# Designing a minibinder for a Salix phosphotransfer protein

The target is the histidine-containing phosphotransfer protein from Salix.

Target sequence: MASTPLRQQLSIMRQSLFDEGIQDHEQVSYLETLENEDDPDFIENVFTLFLRDSTRYIDSIEKAFETSPVDYPIMERMMYGLKGSSASIGASKINVETNTLRNFFHDGDMESKASLQKLNAEHANFKEKLVVYVGVILSL

Starting binder sequence: NAEKIYLKYILFTVNGYIEKDGDKEEVIEYIEVIIEEVEDDEELSEDEKEIIKEFLEYVKEQL

Predicted complex (target, then binder):
Amino acid sequence: MASTPLRQQLSIMRQSLFDEGIQDHEQVSYLETLENEDDPDFIENVFTLFLRDSTRYIDSIEKAFETSPVDYPIMERMMYGLKGSSASIGASKINVETNTLRNFFHDGDMESKASLQKLNAEHANFKEKLVVYVGVILSL
Amino acid sequence: NAEKIYLKYILFTVNGYIEKDGDKEEVIEYIEVIIEEVEDDEELSEDEKEIIKEFLEYVKEQL
Repeated sequence: MASTPLRQQLSIMRQSLFDEGIQDHEQVSYLETLENEDDPDFIENVFTLFLRDSTRYIDSIEKAFETSPVDYPIMERMMYGLKGSSASIGASKINVETNTLRNFFHDGDMESKASLQKLNAEHANFKEKLVVYVGVILSL
Repeated sequence: NAEKIYLKYILFTVNGYIEKDGDKEEVIEYIEVIIEEVEDDEELSEDEKEIIKEFLEYVKEQL
């Protein structure tokens, strides 16, 4: 078929996300069962929503952390959004680091800052890969 | 159909919390974040926003 190389590329990229521990295979497989003839674009739309929303959550967390005094209520609220959305799409590294930040942001500035930097790095890495993955889906 | 995808994804997320014996407070807080996102989503019609928000408030009440 004309799209066979793209489907092979998609399969390789999908597997690499699992192999690198960036996404959880079981959770992603479960999410994928929701895509069908009635909702043929479900995965691309959900991943696109996650890219938009997770970027907003992290930007809000960073801004709240830079506020004087720190806006802990906004940080916490955005972390709930990120935790829920990352769990749903199996973004394992982001989900774990969101929980780590949640544990530290009440207690101290140094550990909170380090945790936020790591969360931002994990999100940037996933975003880079997921944008390409969605781009391949859109090319089919 | 943005409304359908939102509802399906949100239900998937909430059910995942329930199935894993997730913290009830965390589910409620997640839903509250989503209600705010829906209200601010310029790609949703006012009718779509209202339907999604009413459903999410109902889900919150069931927790």

Every complex described here is modeled, and every binding outcome is a prediction rather than a measurement.

## Phe12Met

Problem: Can flexible methionine stand in for Phe12 on the binder's first helix?

Solution: The candidate is a poorer predicted binder. Phe12 rests against target Tyr30, Leu31, Leu34 and Ser88. Methionine keeps the first three and reaches target Phe42 and Val46, but binder Lys8 loses target Leu34. A flat ring may fit this patch better.

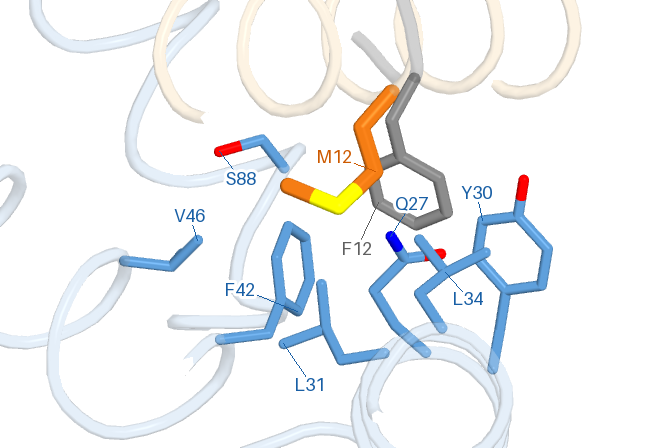
Phe12Met, with the old side chain gray, the new one orange, and target residues including Tyr30, Leu31 and Leu34 blue. Only one of the repeated predictions is pictured each time, with dashes for its possible hydrogen bonds; the text counts only contacts that most of the models share.

## Tyr17Ala and Glu29Asp

Problem: What happens when Tyr17Ala and Glu29Asp shorten side chains on the binder's first and second helices?

Solution: Together they are predicted to impair binding. Alanine gives up the tyrosine's packing and backbone hydrogen bond with target Gly84, while binder position 29 still meets target Tyr80. This comparison cannot apportion the loss.

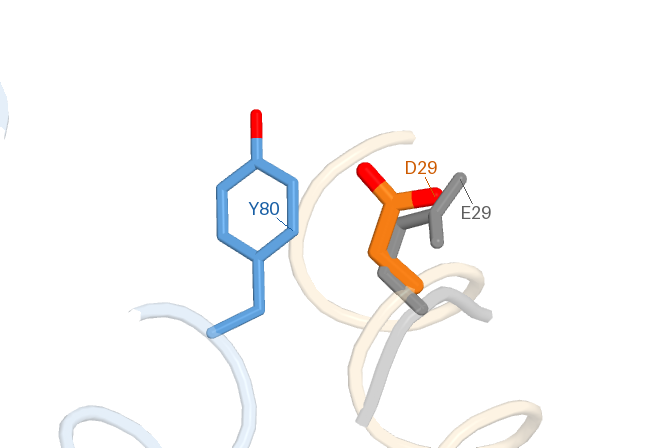
Glu29Asp beside target Tyr80.

## Tyr6Trp and Glu32Arg

Problem: How does the binder fare with a larger ring, Tyr6Trp, and a reversed charge, Glu32Arg?

Solution: It comes out behind in the prediction. Tyr6 packs against target Leu49 and hydrogen-bonds to target Arg52, whereas tryptophan only grazes them. Arginine forfeits Glu32's salt bridge to target Arg77. Either replacement could be responsible.

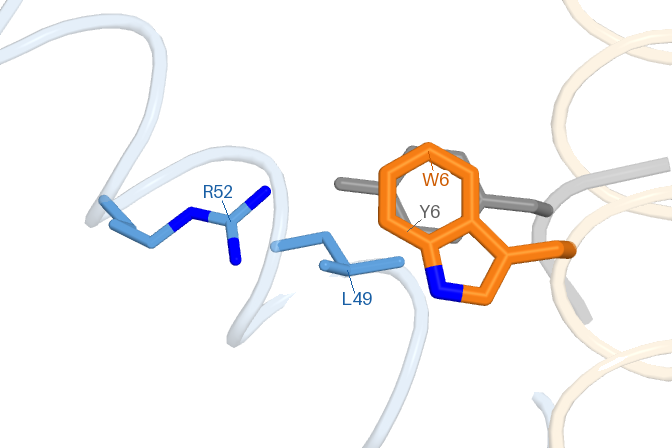
Tyr6Trp beside target Leu49 and Arg52.

## Glu29Asp

Problem: What does Glu29Asp do to the binder on its own?

Solution: It is predicted to be severely damaging. Glutamate lies against target Tyr80, but with aspartate no reliable bound arrangement emerges. Aspartate's weaker preference for helices may contribute, though that leaves the milder loss alongside Tyr17Ala unexplained.

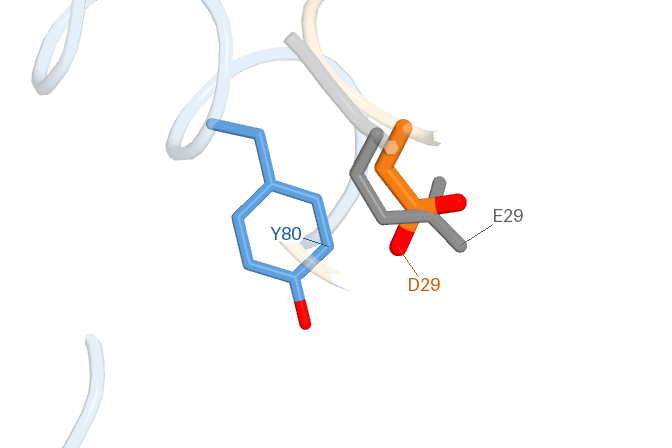
Glu29Asp with target Tyr80.

## Ile5Gln

Problem: Does polar glutamine suit the place of Ile5, early in the binder's first helix?

Solution: The prediction puts this candidate behind. Isoleucine packs against target Phe42 and Asn45, while glutamine merely brushes target Asp39 and Asn45. Binder Lys4 also loses its salt bridge to Asp39. The target's phenylalanine probably prefers a nonpolar neighbor.

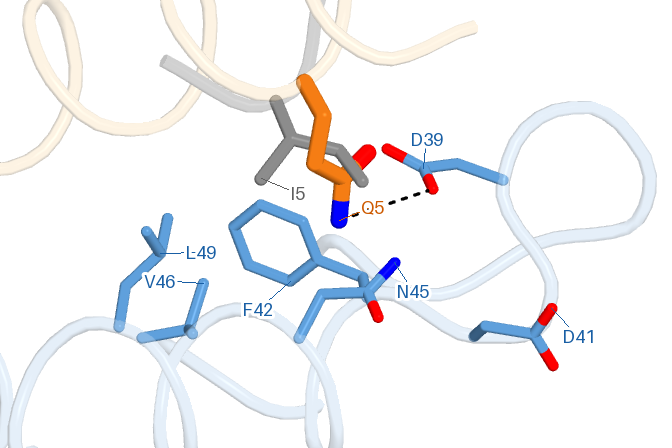
Ile5Gln near target Asp39, Phe42 and Asn45.

## Gly16Asn

Problem: What follows when Gly16Asn adds a side chain to the binder's first helix?

Solution: The result is a better predicted binder and becomes the parent sequence. Glycine has no steady target contact, whereas asparagine's amide hydrogen-bonds to target Gln27. That bond plausibly explains the gain, although binder Tyr9 also trades a hydrogen bond with the backbone of target Ser85 for packing against target Phe42.

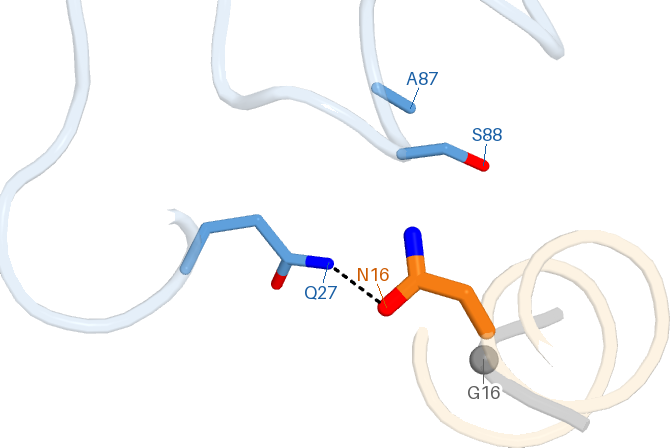
Gly16Asn near target Gln27, Ala87 and Ser88.

## Lys8Ile

Problem: Can nonpolar isoleucine take over from binder Lys8 on the same helix?

Solution: Lys8Ile is predicted to impair binding. Lysine's hydrocarbon stem lies against target Leu34 and Phe42, while its charged tip pairs with target Asp39 and hydrogen-bonds to the backbone of Leu34. Isoleucine keeps only Phe42, suggesting that this site rewards both reach and charge.

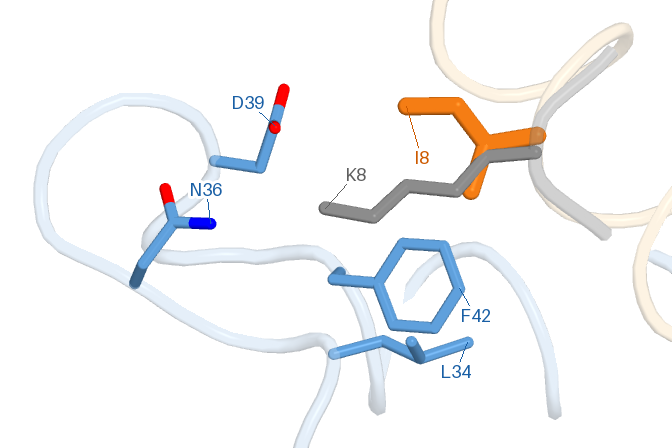
Lys8Ile among target Leu34, Asp39 and Phe42.

## Glu48Gln

Problem: Does removing a charge from the binder's third helix with Glu48Gln matter?

Solution: The replacement is predicted to be tolerated, and the parent sequence stays. Neither side chain steadily touches the target, which probably explains the indifference.

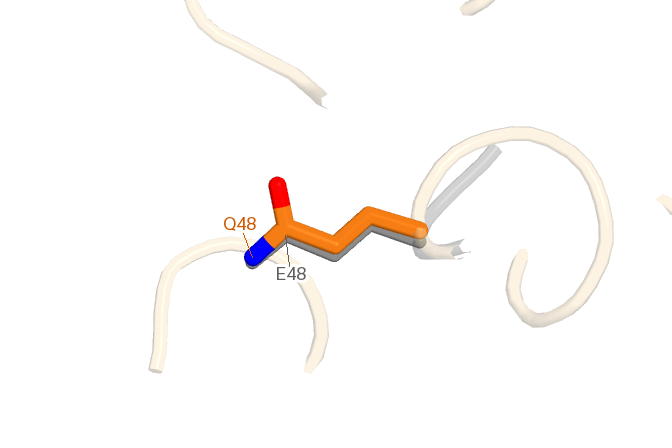
Glu48Gln, with no target residue close enough to draw.

## Glu37His

Problem: What does Glu37His, on the binder's second helix, do?

Solution: It comes out level in the prediction and is not kept. Glutamate touches target Tyr57 but sits near the like charge of target Asp53. Histidine removes that pairing and packs against target Arg56 as well, yet binder Tyr9 loses target Phe42. These changes may offset one another.

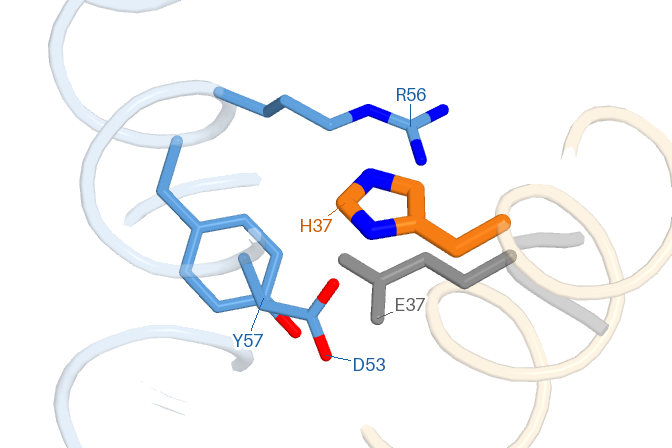
Glu37His beside target Asp53, Arg56 and Tyr57.

## Tyr30Arg

Problem: Can arginine replace the binder's own Tyr30, on its second helix?

Solution: Tyr30Arg gives a far poorer predicted binder, with no dependable placement on the target. The tyrosine lies over target Gly81 and Gly84. Glycines leave a helix's backbone exposed, a surface that likely suits a broad ring better than a flexible, charged chain.

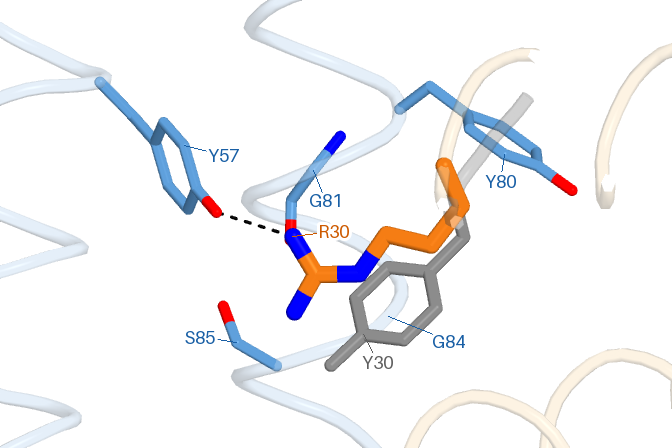
Binder Tyr30Arg near target Tyr80, Gly81 and Gly84.

## Thr13Lys

Problem: How does Thr13Lys, which puts a long, positive chain on the binder's first helix, fare?

Solution: It is predicted to improve binding and joins Asn16 in the parent sequence. Threonine touches target Gly84 and hydrogen-bonds to target Ser88; lysine instead packs against target Ser85 and Ser88. Binder Tyr9 gains target Leu49 and binder Tyr30 gains target Tyr80, while other contacts lapse. No single contact clearly explains the gain.

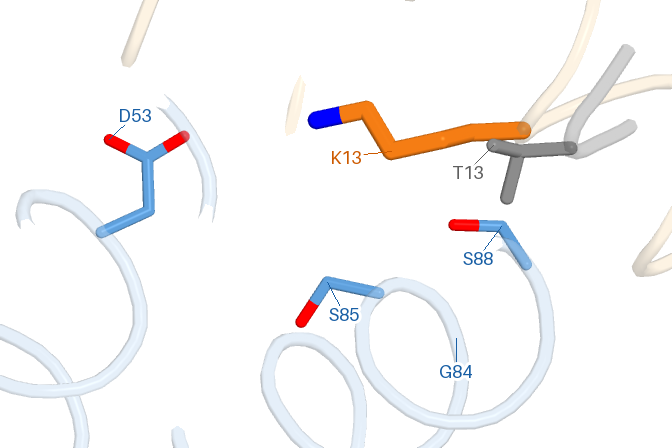
Thr13Lys near target Gly84, Ser85 and Ser88.

## Phe12His

Problem: What if binder Phe12 becomes histidine, a smaller, polar ring?

Solution: Predicted binding is essentially unchanged, and Phe12 stays. Histidine preserves the packing against target Tyr30, Leu31, Leu34 and Ser88, adding a hydrogen bond to the backbone of Ser88. Set beside methionine, this suggests that ring shape matters more here than hydrophobicity alone.

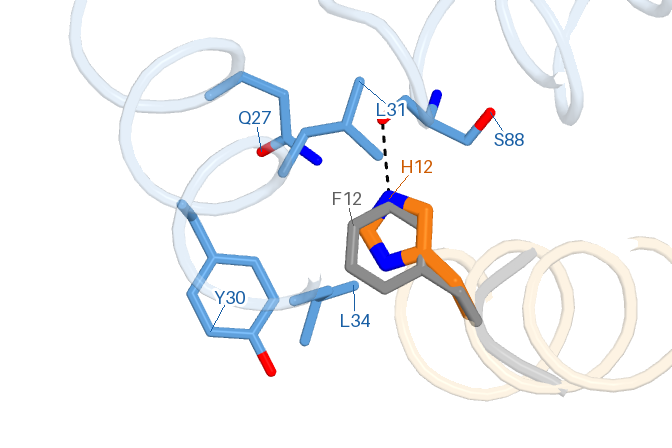
Phe12His among target Tyr30, Leu31, Leu34 and Ser88.

## Tyr30Asp

Problem: Does a short, acidic side chain suit binder position 30, as in Tyr30Asp?

Solution: This candidate falls far behind in the prediction. Tyrosine covers target Tyr80, Gly81 and Gly84, and with aspartate the binder cannot be placed with confidence. Both charges fare badly here, which points to the missing ring as the shared cause.

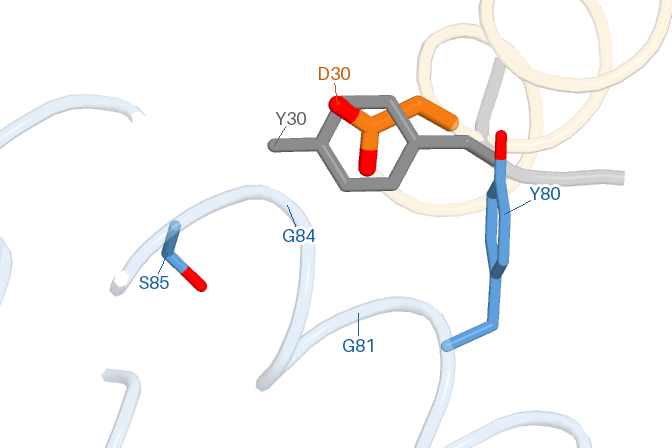
Binder Tyr30Asp near target Tyr80, Gly81 and Gly84.

## Glu29Gln

Problem: What happens when Glu29Gln keeps this binder side chain's length but removes its charge?

Solution: The prediction is a tie, so glutamate remains. Glutamine loses a salt bridge to target Arg77 but still rests against target Tyr80, so the bridge appears dispensable.

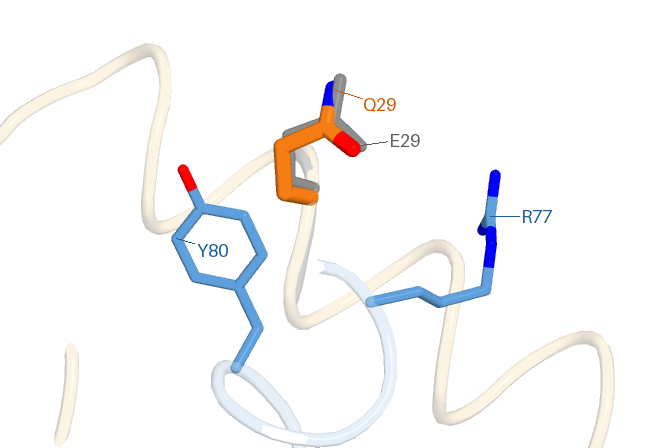
Glu29Gln beside target Arg77 and Tyr80.

## Ala2Lys and Glu37Asp

Problem: How do Ala2Lys, near the binder's amino terminus, and Glu37Asp, on its second helix, act together?

Solution: The pair is predicted to be advantageous, and both enter the parent sequence. Position 2 has no steady target contact before or after. Aspartate keeps the salt bridge to target Arg56 and the hydrogen bond to target Tyr57, and now packs against target Asp53 despite their like charges.

Elsewhere, binder Tyr6, Tyr30 and Glu32 gain polar links to target Arg52, Ser85 and Arg77, respectively, while binder Lys13 loses its packing. Neither replacement can be credited alone.

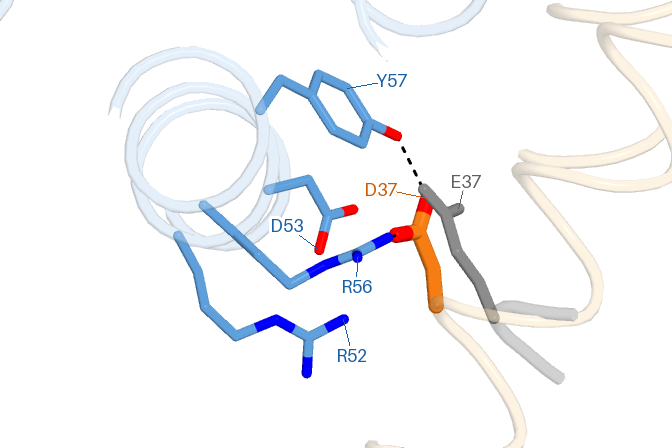
Glu37Asp near target Asp53, Arg56 and Tyr57.

## Glu32Leu

Problem: Can leucine substitute for Glu32 on the binder's second helix?

Solution: Glu32Leu is predicted to be tolerated but is not carried forward. The salt bridge to target Arg77 gives way to a glancing touch. Binder Glu36 also pairs with that arginine in the parent sequence, perhaps making this bridge redundant.

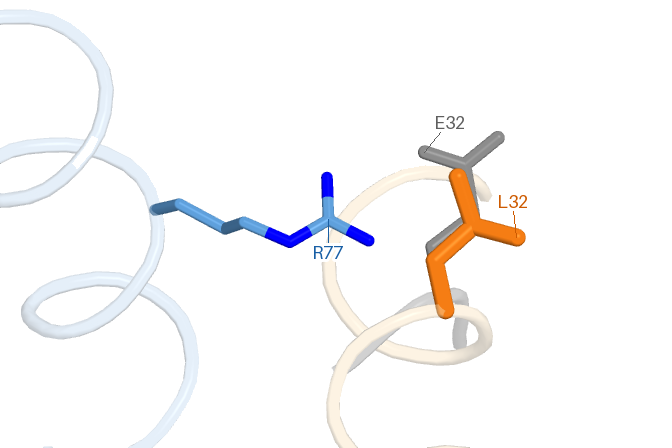
Glu32Leu beside target Arg77.

## Glu29Gln with Lys2 and Asp37 in place

Problem: Does Glu29Gln behave differently now that the binder carries Lys2 and Asp37?

Solution: It again comes out even in the prediction and is left aside. Both side chains simply lie against target Tyr80, a contact that seems to need no charge.

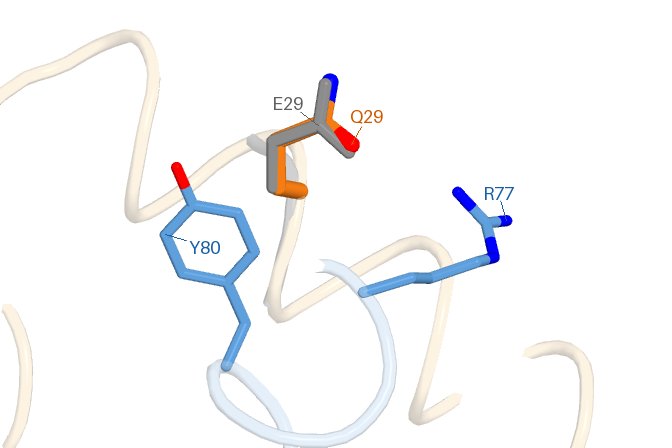
Glu29Gln with target Arg77 and Tyr80.

## Glu29Leu

Problem: What about making binder position 29 entirely nonpolar with Glu29Leu?

Solution: This is neither a better nor a poorer predicted binder, so the parent sequence stands. Leucine keeps the contact with target Tyr80. Glutamate, glutamine and leucine all sit comfortably in helices, which may be what separates them from aspartate.

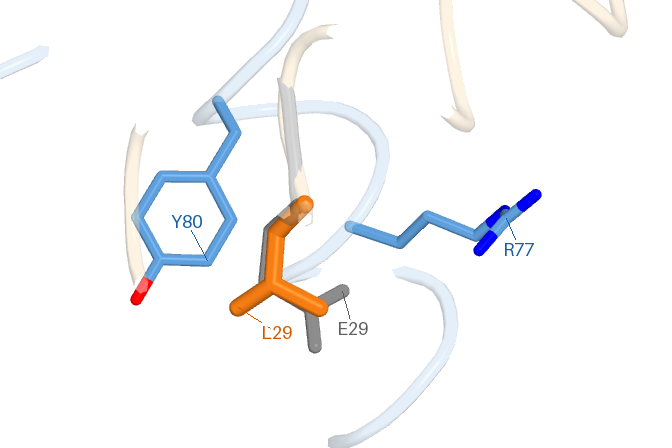
Glu29Leu beside target Arg77 and Tyr80.

## What this target wants from a binder

The best design carries Ala2Lys, Thr13Lys, Gly16Asn and Glu37Asp. It is a far better predicted binder than the starting sequence, and its interface is modeled with confidence.

Final binder sequence: NKEKIYLKYILFKVNNYIEKDGDKEEVIEYIEVIIEDVEDDEELSEDEKEIIKEFLEYVKEQL

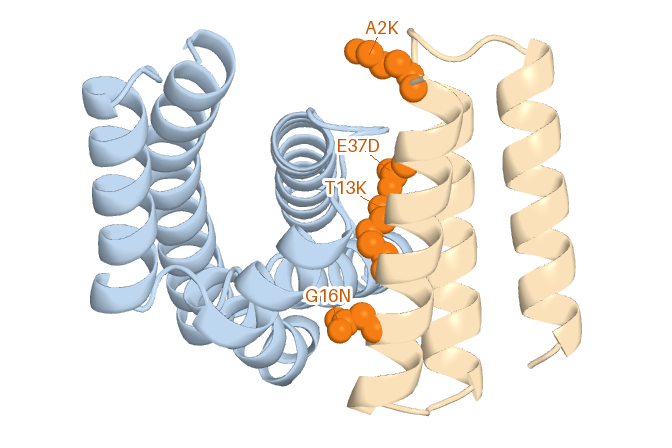
The whole final complex, with the target pale blue, the binder pale orange, and side chains that differ from the start as orange spheres.

On the binder's first helix, the predictions favor nonpolar Ile5 against target Phe42, long, positive Lys8 reaching target Asp39, and a ring at position 12 against target Tyr30, Leu31 and Leu34. They also favor Asn16, which hydrogen-bonds to target Gln27, and Lys13, although it ends with no steady contact. Binder Tyr9 covers target Phe42, Val46 and Leu49, but its importance is untested.

On the second helix, they favor binder Tyr30 over target Gly81 and Gly84, and a helix-friendly residue at position 29 beside target Tyr80. Acidic binder residues Glu26, Glu32, Glu36 and Asp37 meet the target's positive side chains, though Glu32 is replaceable and Asp37 is supported only together with Lys2.

The predictions weigh most heavily against arginine or aspartate at binder position 30 and aspartate at 29, and they also disfavor glutamine at 5, isoleucine at 8 and methionine at 12.